Student: The target is an XRE family transcriptional regulator from Nocardia: MALSLAGKINRMIAYSHRWDEPAIDNLKIAAALTEALGRTVDPGEIAALRTGSVVEITREVAEELCALCGVTDVAYLLPVGDEDVDIDLRLQLWTLARDRGVQHVAARALTRDKLRELIADLRALPVRTR

The starting minibinder is: SVLEQAEEIIEKVIEKKEKITGKKVTFEKATLKVKGDDVTLIIKIRVEGEVPSYFVEQFDKDEEGVKNFLKHIDEEDLSDDEEKTKKHFIEPNQ

Structure prediction before any mutation:
């Protein structure tokens, strides 16, 4: 199943924060992009991307969203091949580990199949509460 | 055996966390999953006064693989520093 742009943007936002902090909201995302791009970015524009109402993203917006969320490779939002698949699996793995209190994962050769197995294993663990 | 390997890893994790934190660490649970030659060990511990945390270890069944994992664990920073842990998950090798 192909990854939607909206799903990846929401994944990045969910990935980007510490476990004891809330996710960045659309107002703050828009403000950060306004500053970085030198033009007004409205929170409604962010909401439209996140709901899938808008299915295209410019490269400059994609780059700044990735930078804001700590994703170093814009290929996550603008893939040429299937680079986004591997990136998405690692974002999922961290987000699951963060929320469940997994402090260490030692695994040999992290193929897509092994990442999917680890993701399934972590998903079965309870989410920690503060 | 796989059970002896798991016990060695569990003991090492507890020992290291007690050393790092200076607090009592209680073992709560281990789950062992074997698939072919791969073993996945999920360890649940509790550092005194904290919520439980997990360590997930994947190793080969053979004794050489376990020796290499134990050496690797000795060199790992098992702190609860979220930023360092995040980099480990995102940057998988070295």
């Amino acid at each position: 199943m192909a990854l939607s742009l909206a799903g990846k943007i929401n994944r990045m936002i969910a990935y980007s924060h510490r476990w004891d902090e809330p996710a960045i909201d659309n107002l703050k995302i828009a403000a950060a992009l306004t500053e970085a791009l030198g033009r007004t970015v409205d929170p409604g524009e962010i909401a439209a991307l996140r709901t899938g109402s808008v299915v295209e993203i410019t490269r400059e917006v994609a780059e700044e969203l990735c930078a804001l969320c700590g994703v170093t490779d814009v290929a996550y939002l603008l893939p040429v091949g299937d680079e986004d698949v591997d990136i998405d699996l690692r974002l999922q793995l961290w987000t699951l580990a963060r929320d469940r209190g997994v402090q260490h994962v030692a695994a040999r050769a992290l193929t897509r199949d092994k990442l999917r197995e680890l993701i399934a294993d972590l998903r079965a663990l309870p989410v920690r509460t503060r | 055996s796989v059970l002896e390997q798991a016990e060695e890893i569990i003991e090492k994790v507890i020992e290291k966390k007690e050393k790092i934190t200076g607090k009592k660490v209680t073992f709560e649970k281990a789950t062992l999953k074997v698939k072919g030659d791969d073993v996945t060990l999920i360890i649940k511990i509790r550092v005194e006064g904290e919520v439980p945390s997990y360590f997930v270890e994947q190793f080969d069944k053979d004794e050489e693989g376990v020796k290499n994992f134990l050496k690797h664990i000795d060199e790992e920073d098992l702190s609860d520093d979220e930023e360092k842990t995040k980099k480990h998950f995102i940057e998988p090798n070295q």

Tutor: All structures and binding outcomes here are computed predictions, not measurements.

Student: Does changing the binder's tyrosine 54 to isoleucine enhance predicted affinity over the start?

Tutor: No, it diminishes it. This third-strand residue keeps its backbone hydrogen bonds to target Gly101 and Gln103 and its packing against Val102 and Leu125. Binder Phe69 and Leu78 lose contacts, so the cost may be indirect.

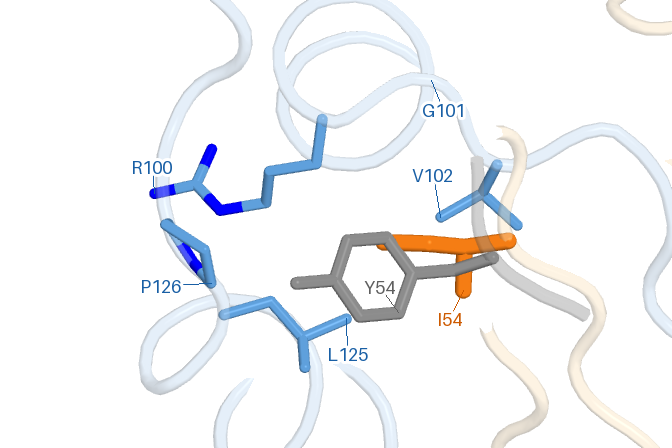
Tyrosine 54 (gray) to isoleucine (orange), with target residues including Val102 and Leu125 in blue. Each close-up shows one of several predicted models, with close polar atoms joined by dashes; the description keeps to bonds found in a majority of the models.

Student: Does tyrosine 54 to asparagine improve complementarity?

Tutor: No, predicted binding worsens sharply. Asparagine adds a hydrogen bond to the backbone of target Arg100 but no longer reaches Leu125. Both replacements suggest that a large aromatic ring fits better here.

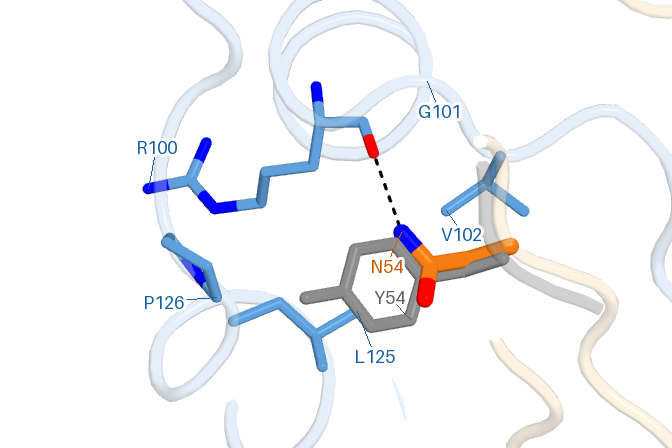
Tyrosine 54 to asparagine, with target Arg100, Val102 and Leu125.

Student: Is glutamate 57 to phenylalanine a downgrade?

Tutor: No, a predicted upgrade, and it becomes the current lead. This third-strand position trades a hydrogen bond to target His104 for packing against His104 and Ala106, a patch that seems to prefer a ring to a charge. Binder Gln58 also gains contact with target Lys114.

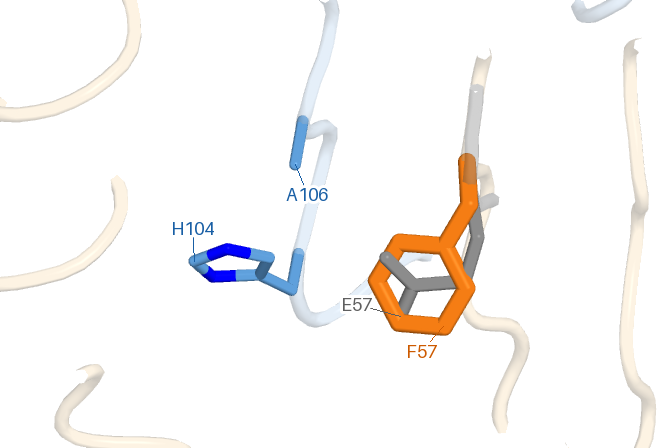
Glutamate 57 to phenylalanine, with target His104 and Ala106.

Student: Is binding better after aspartate 77 to asparagine?

Tutor: Not better; the prediction is unchanged, so aspartate stays. This loop residue goes from grazing target His104 to resting against it with a backbone hydrogen bond. Binder Gln58 and Glu76 lose contacts, perhaps cancelling the gain.

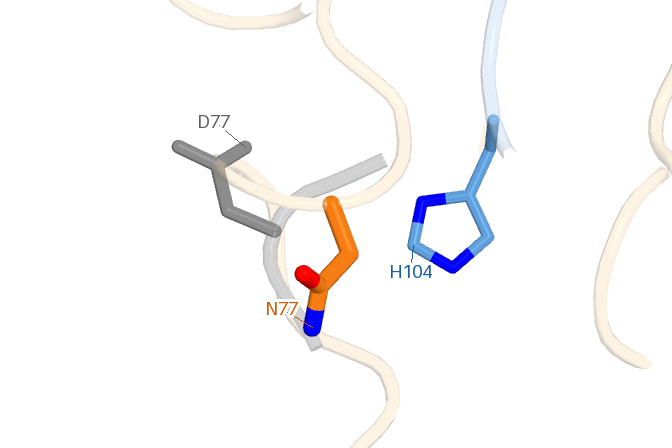
Aspartate 77 to asparagine, with target His104.

Student: Would swapping the current lead for the lysine 33 to valine variant help?

Tutor: No, it's a predicted setback. Lysine on the first strand forms a salt bridge with target Asp121, while short, uncharged valine makes no lasting contact. The bridge from binder Lys35 to target Glu117 also disappears, suggesting that charge pairing with this helix matters.

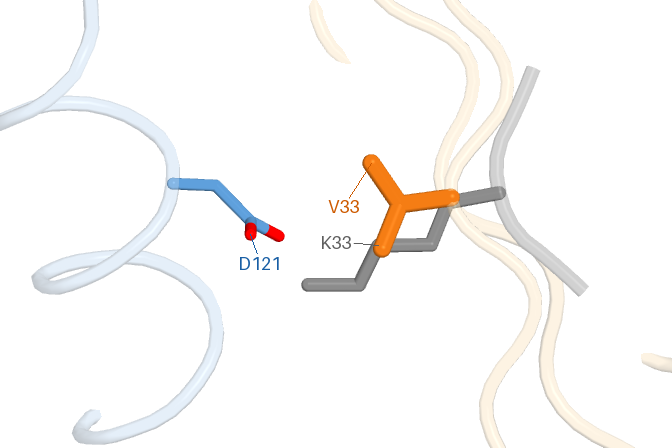
Lysine 33 to valine, with target Asp121.

Student: Does the phenylalanine 89 to tyrosine variant show enhanced affinity?

Tutor: No, predicted affinity is comparable, and phenylalanine stays. From the third helix, it nestles among target Leu93, Trp94, Ala97 and Val105. Tyrosine gives up Leu93 and a hydrogen bond to target Arg90, but reaches Gln103 and His104 and bonds to the Val102 backbone, apparently an even trade.

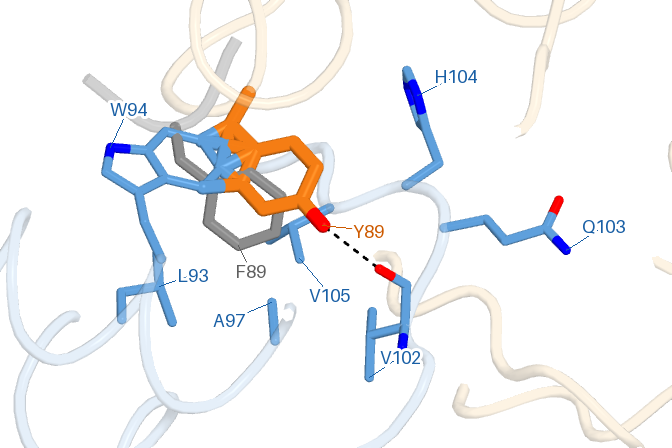
Phenylalanine 89 to tyrosine, with target Leu93, Trp94, Val102 and Val105.

Student: Does threonine 85 to valine improve the fit?

Tutor: Yes, modelled binding improves, and this becomes the current lead. The third-helix residue loses a hydrogen bond to the backbone of target Gln103 but still lies against Trp94 and Gln103. Exchanging a hydroxyl for a methyl preserves size and probably suits the nonpolar tryptophan face.

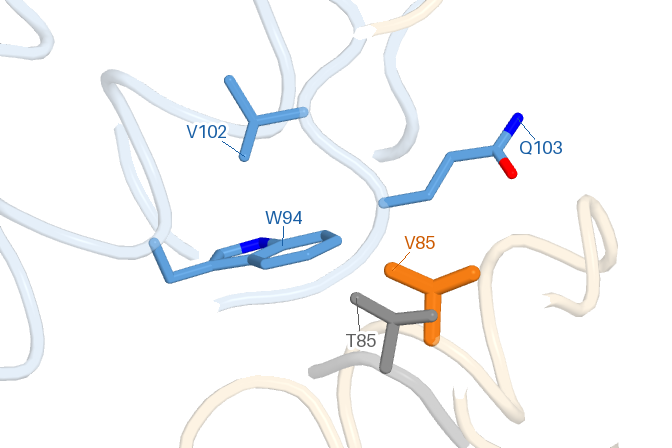
Threonine 85 to valine, with target Trp94 and Gln103.

Student: Is combining isoleucine 42 to arginine, aspartate 60 to threonine and phenylalanine 89 to methionine a downgrade?

Tutor: Yes, a large predicted downgrade. Arginine on the second strand retains target Leu125 and bonds to the Asp121 backbone. Threonine on the third loses the salt bridge to target Arg108, and methionine keeps phenylalanine's hydrophobic partners but lacks its rigid ring. Either loss could matter, but neither is isolated.

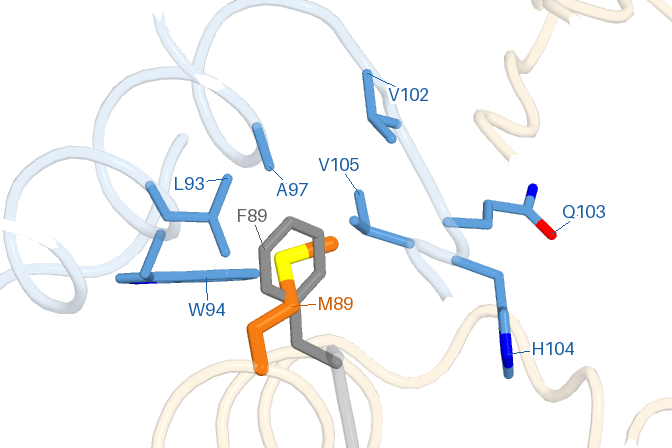
Phenylalanine 89 to methionine, with target Leu93, Trp94, Ala97 and Val105.

Student: Is binding better after aspartate 77 to leucine, or not?

Tutor: It's predicted to be far worse. In the current lead, aspartate rests against target His104; leucine loses that contact, and binder Asp38 loses its salt bridge to target Arg108. Since asparagine is tolerated, this loop may need a small polar residue.

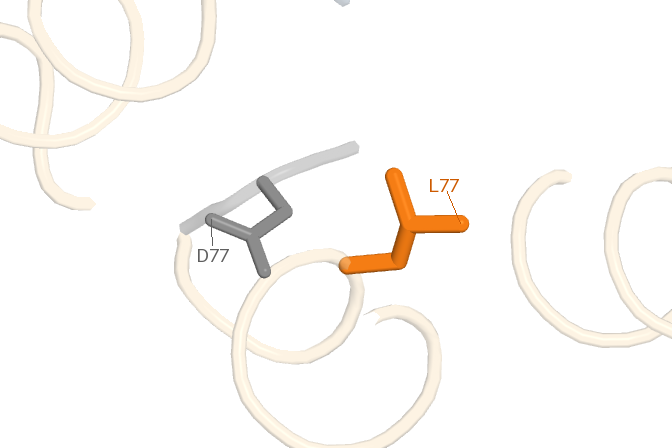
Aspartate 77 to leucine, with the old binder overlaid on the new pose and no target residue near enough to draw.

Student: Would adopting phenylalanine 57 to valine, glutamine 58 to threonine and phenylalanine 89 to arginine improve the current lead?

Tutor: No, the prediction is a setback, with a shifted pose. Valine still touches target Ala106. Threonine keeps the backbone pairing, loses target Leu118 and bonds to the Arg108 backbone. Arginine retains only target Trp94 among phenylalanine's partners. A charge plausibly suits that hydrophobic patch poorly, though the replacements' effects can't be separated.

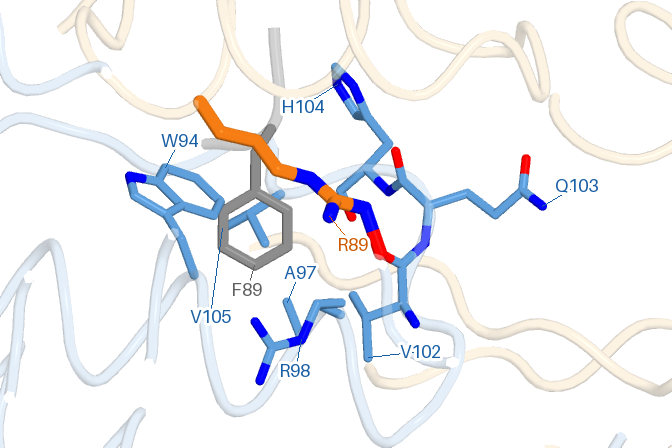
Phenylalanine 89 to arginine, with target Trp94, Ala97 and Val105.

Student: Does proline 92 to leucine enhance affinity?

Tutor: Yes, predicted affinity is enhanced, and leucine is carried forward. Proline in this loop touches target Leu110. Leucine also reaches Val105, and its backbone bonds to target Arg90. A longer nonpolar side chain and a freer backbone may both help, as may new contacts from binder His72 and His88 to target His104.

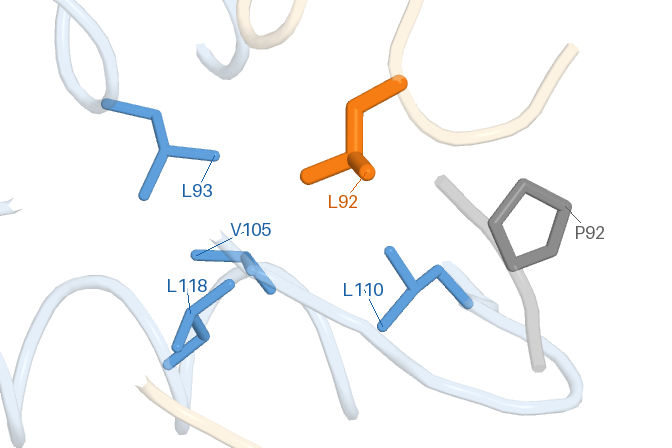
Proline 92 to leucine, with the old binder overlaid on the new pose, beside target Val105 and Leu110.

Student: Does isoleucine 90 to valine improve complementarity?

Tutor: No, computed binding is unchanged, so isoleucine stays. On the third helix, it leans on target Tyr15 and makes a backbone hydrogen bond to target Arg90. Valine only brushes both, suggesting those contacts contribute little.

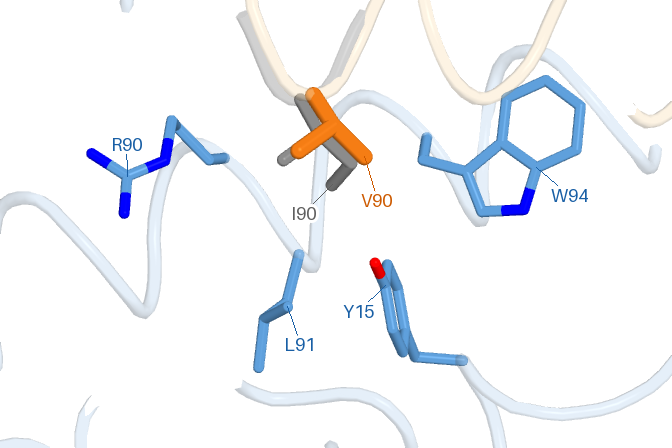
Isoleucine 90 to valine, with target Tyr15 and Arg90.

Student: Should valine 85 to phenylalanine be considered a downgrade?

Tutor: Yes, a severe one in the predictions. The ring leaves target Trp94 and spreads over Ala97, Gln103, His104 and Val105, while binder Phe89 loses target Ala97 and Val102. The two rings probably compete for space.

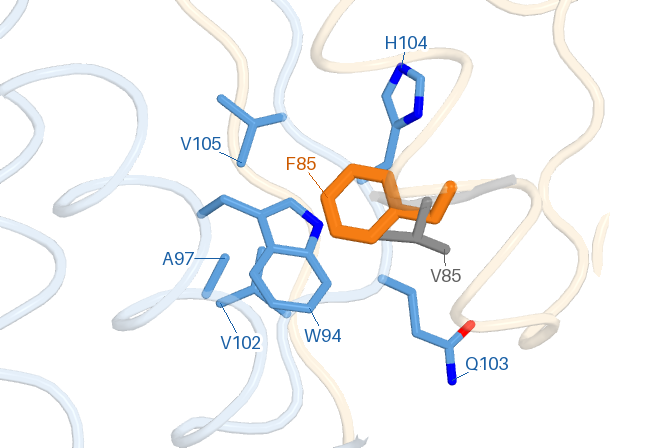
Valine 85 to phenylalanine, with target Trp94, Ala97 and Val105.

Student: Is binding better after valine 51 to glutamine, phenylalanine 69 to valine and isoleucine 90 to glutamate?

Tutor: Better, yes, as modelled, and all three join the current lead. Loop residue 51 goes from skimming target Arg128 to hydrogen bonding with the Thr129 backbone. Residue 69, on the second helix, gives up target Ala106, Ala107 and Arg108. Glutamate replaces isoleucine's contacts with a hydrogen bond to target Tyr15. The polar gains may outweigh the lost packing, but no single replacement can be credited.

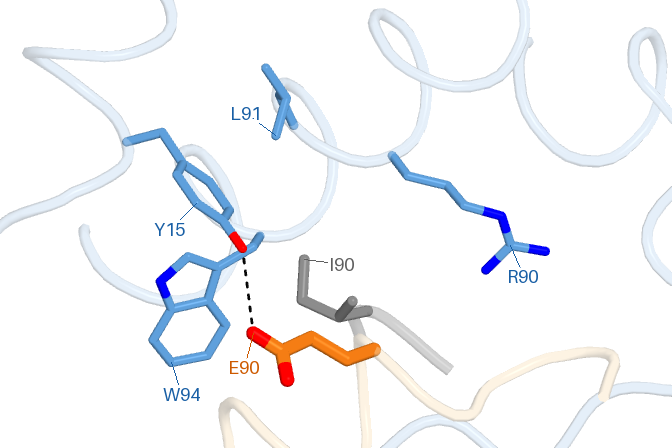
Isoleucine 90 to glutamate, with target Tyr15 and Arg90.

Student: Would switching to the lysine 35 to histidine variant be an improvement?

Tutor: No, it's predicted to be a lateral change, and lysine stays. The first strand loses its salt bridge to target Glu117, while binder Glu83 gains one to target Arg18. Either that compensates or the original bridge matters little.

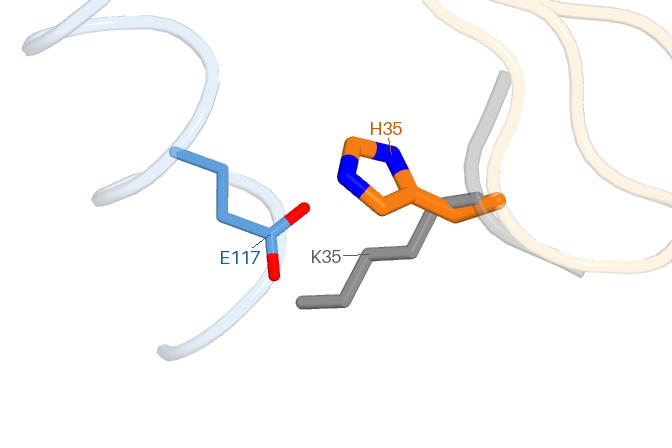
Lysine 35 to histidine, with target Glu117.

Student: Does combining valine 56 to phenylalanine, histidine 72 to methionine and serine 79 to valine enhance affinity?

Tutor: No, expected affinity is diminished. Phenylalanine keeps the third strand's backbone pairing and reaches beyond target Val105 to residues including Leu118, Leu122 and Leu125, but binder Ile42 loses Leu125. Methionine on the second helix drops the hydrogen bond to target His104 and the contact with Ala106. Loop residue 79 hardly meets target Gln103 either way. Crowding or the lost bond could be responsible.

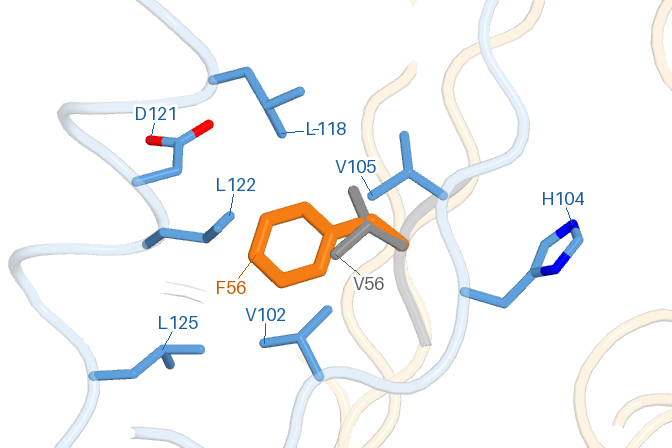
Valine 56 to phenylalanine, with target Val105, Leu118, Leu122 and Leu125.

Student: Which design ranks highest overall?

Tutor: The one carrying Gln51, Phe57, Val69, Val85, Glu90 and Leu92, predicted to bind far better than the start, with a confidently modelled interface: SVLEQAEEIIEKVIEKKEKITGKKVTFEKATLKVKGDDVTLIIKIRVEGEQPSYFVFQFDKDEEGVKNVLKHIDEEDLSDDEEKVKKHFEELNQ

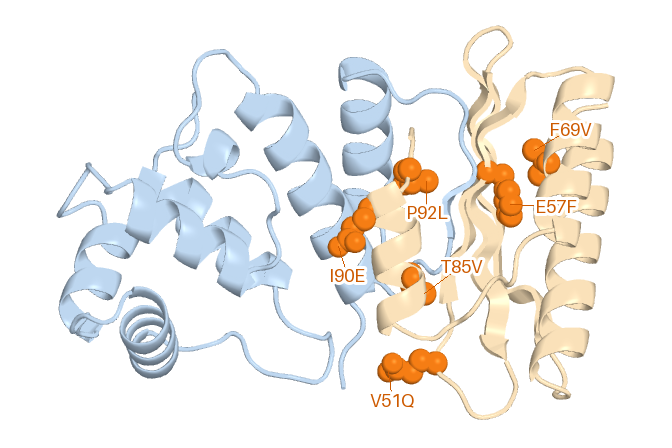
The final complex, with the target pale blue, the binder pale orange and side chains that differ from the start as orange spheres.

Student: What does this target want from a binder?

Tutor: The predictions favor a strand whose backbone, at binder positions 54, 56 and 58, pairs with the target between Gly101 and Ala106, with aromatic side chains at 54 and 57. Against target Trp94, Val105 and Leu110, they favor a hydrophobic group of binder residues: compact valine at 85, a ring at 89 and leucine at 92.

Around that core, they favor binder Lys33 opposite target Asp121 and a small polar residue at 77. Binder Gln51 and Glu90 are supported only as a set with Val69. They disfavor smaller residues at 54, valine at 33, leucine at 77 and bulk at 85. Losing the ring at 89 also looks risky, though that evidence comes only from combined replacements.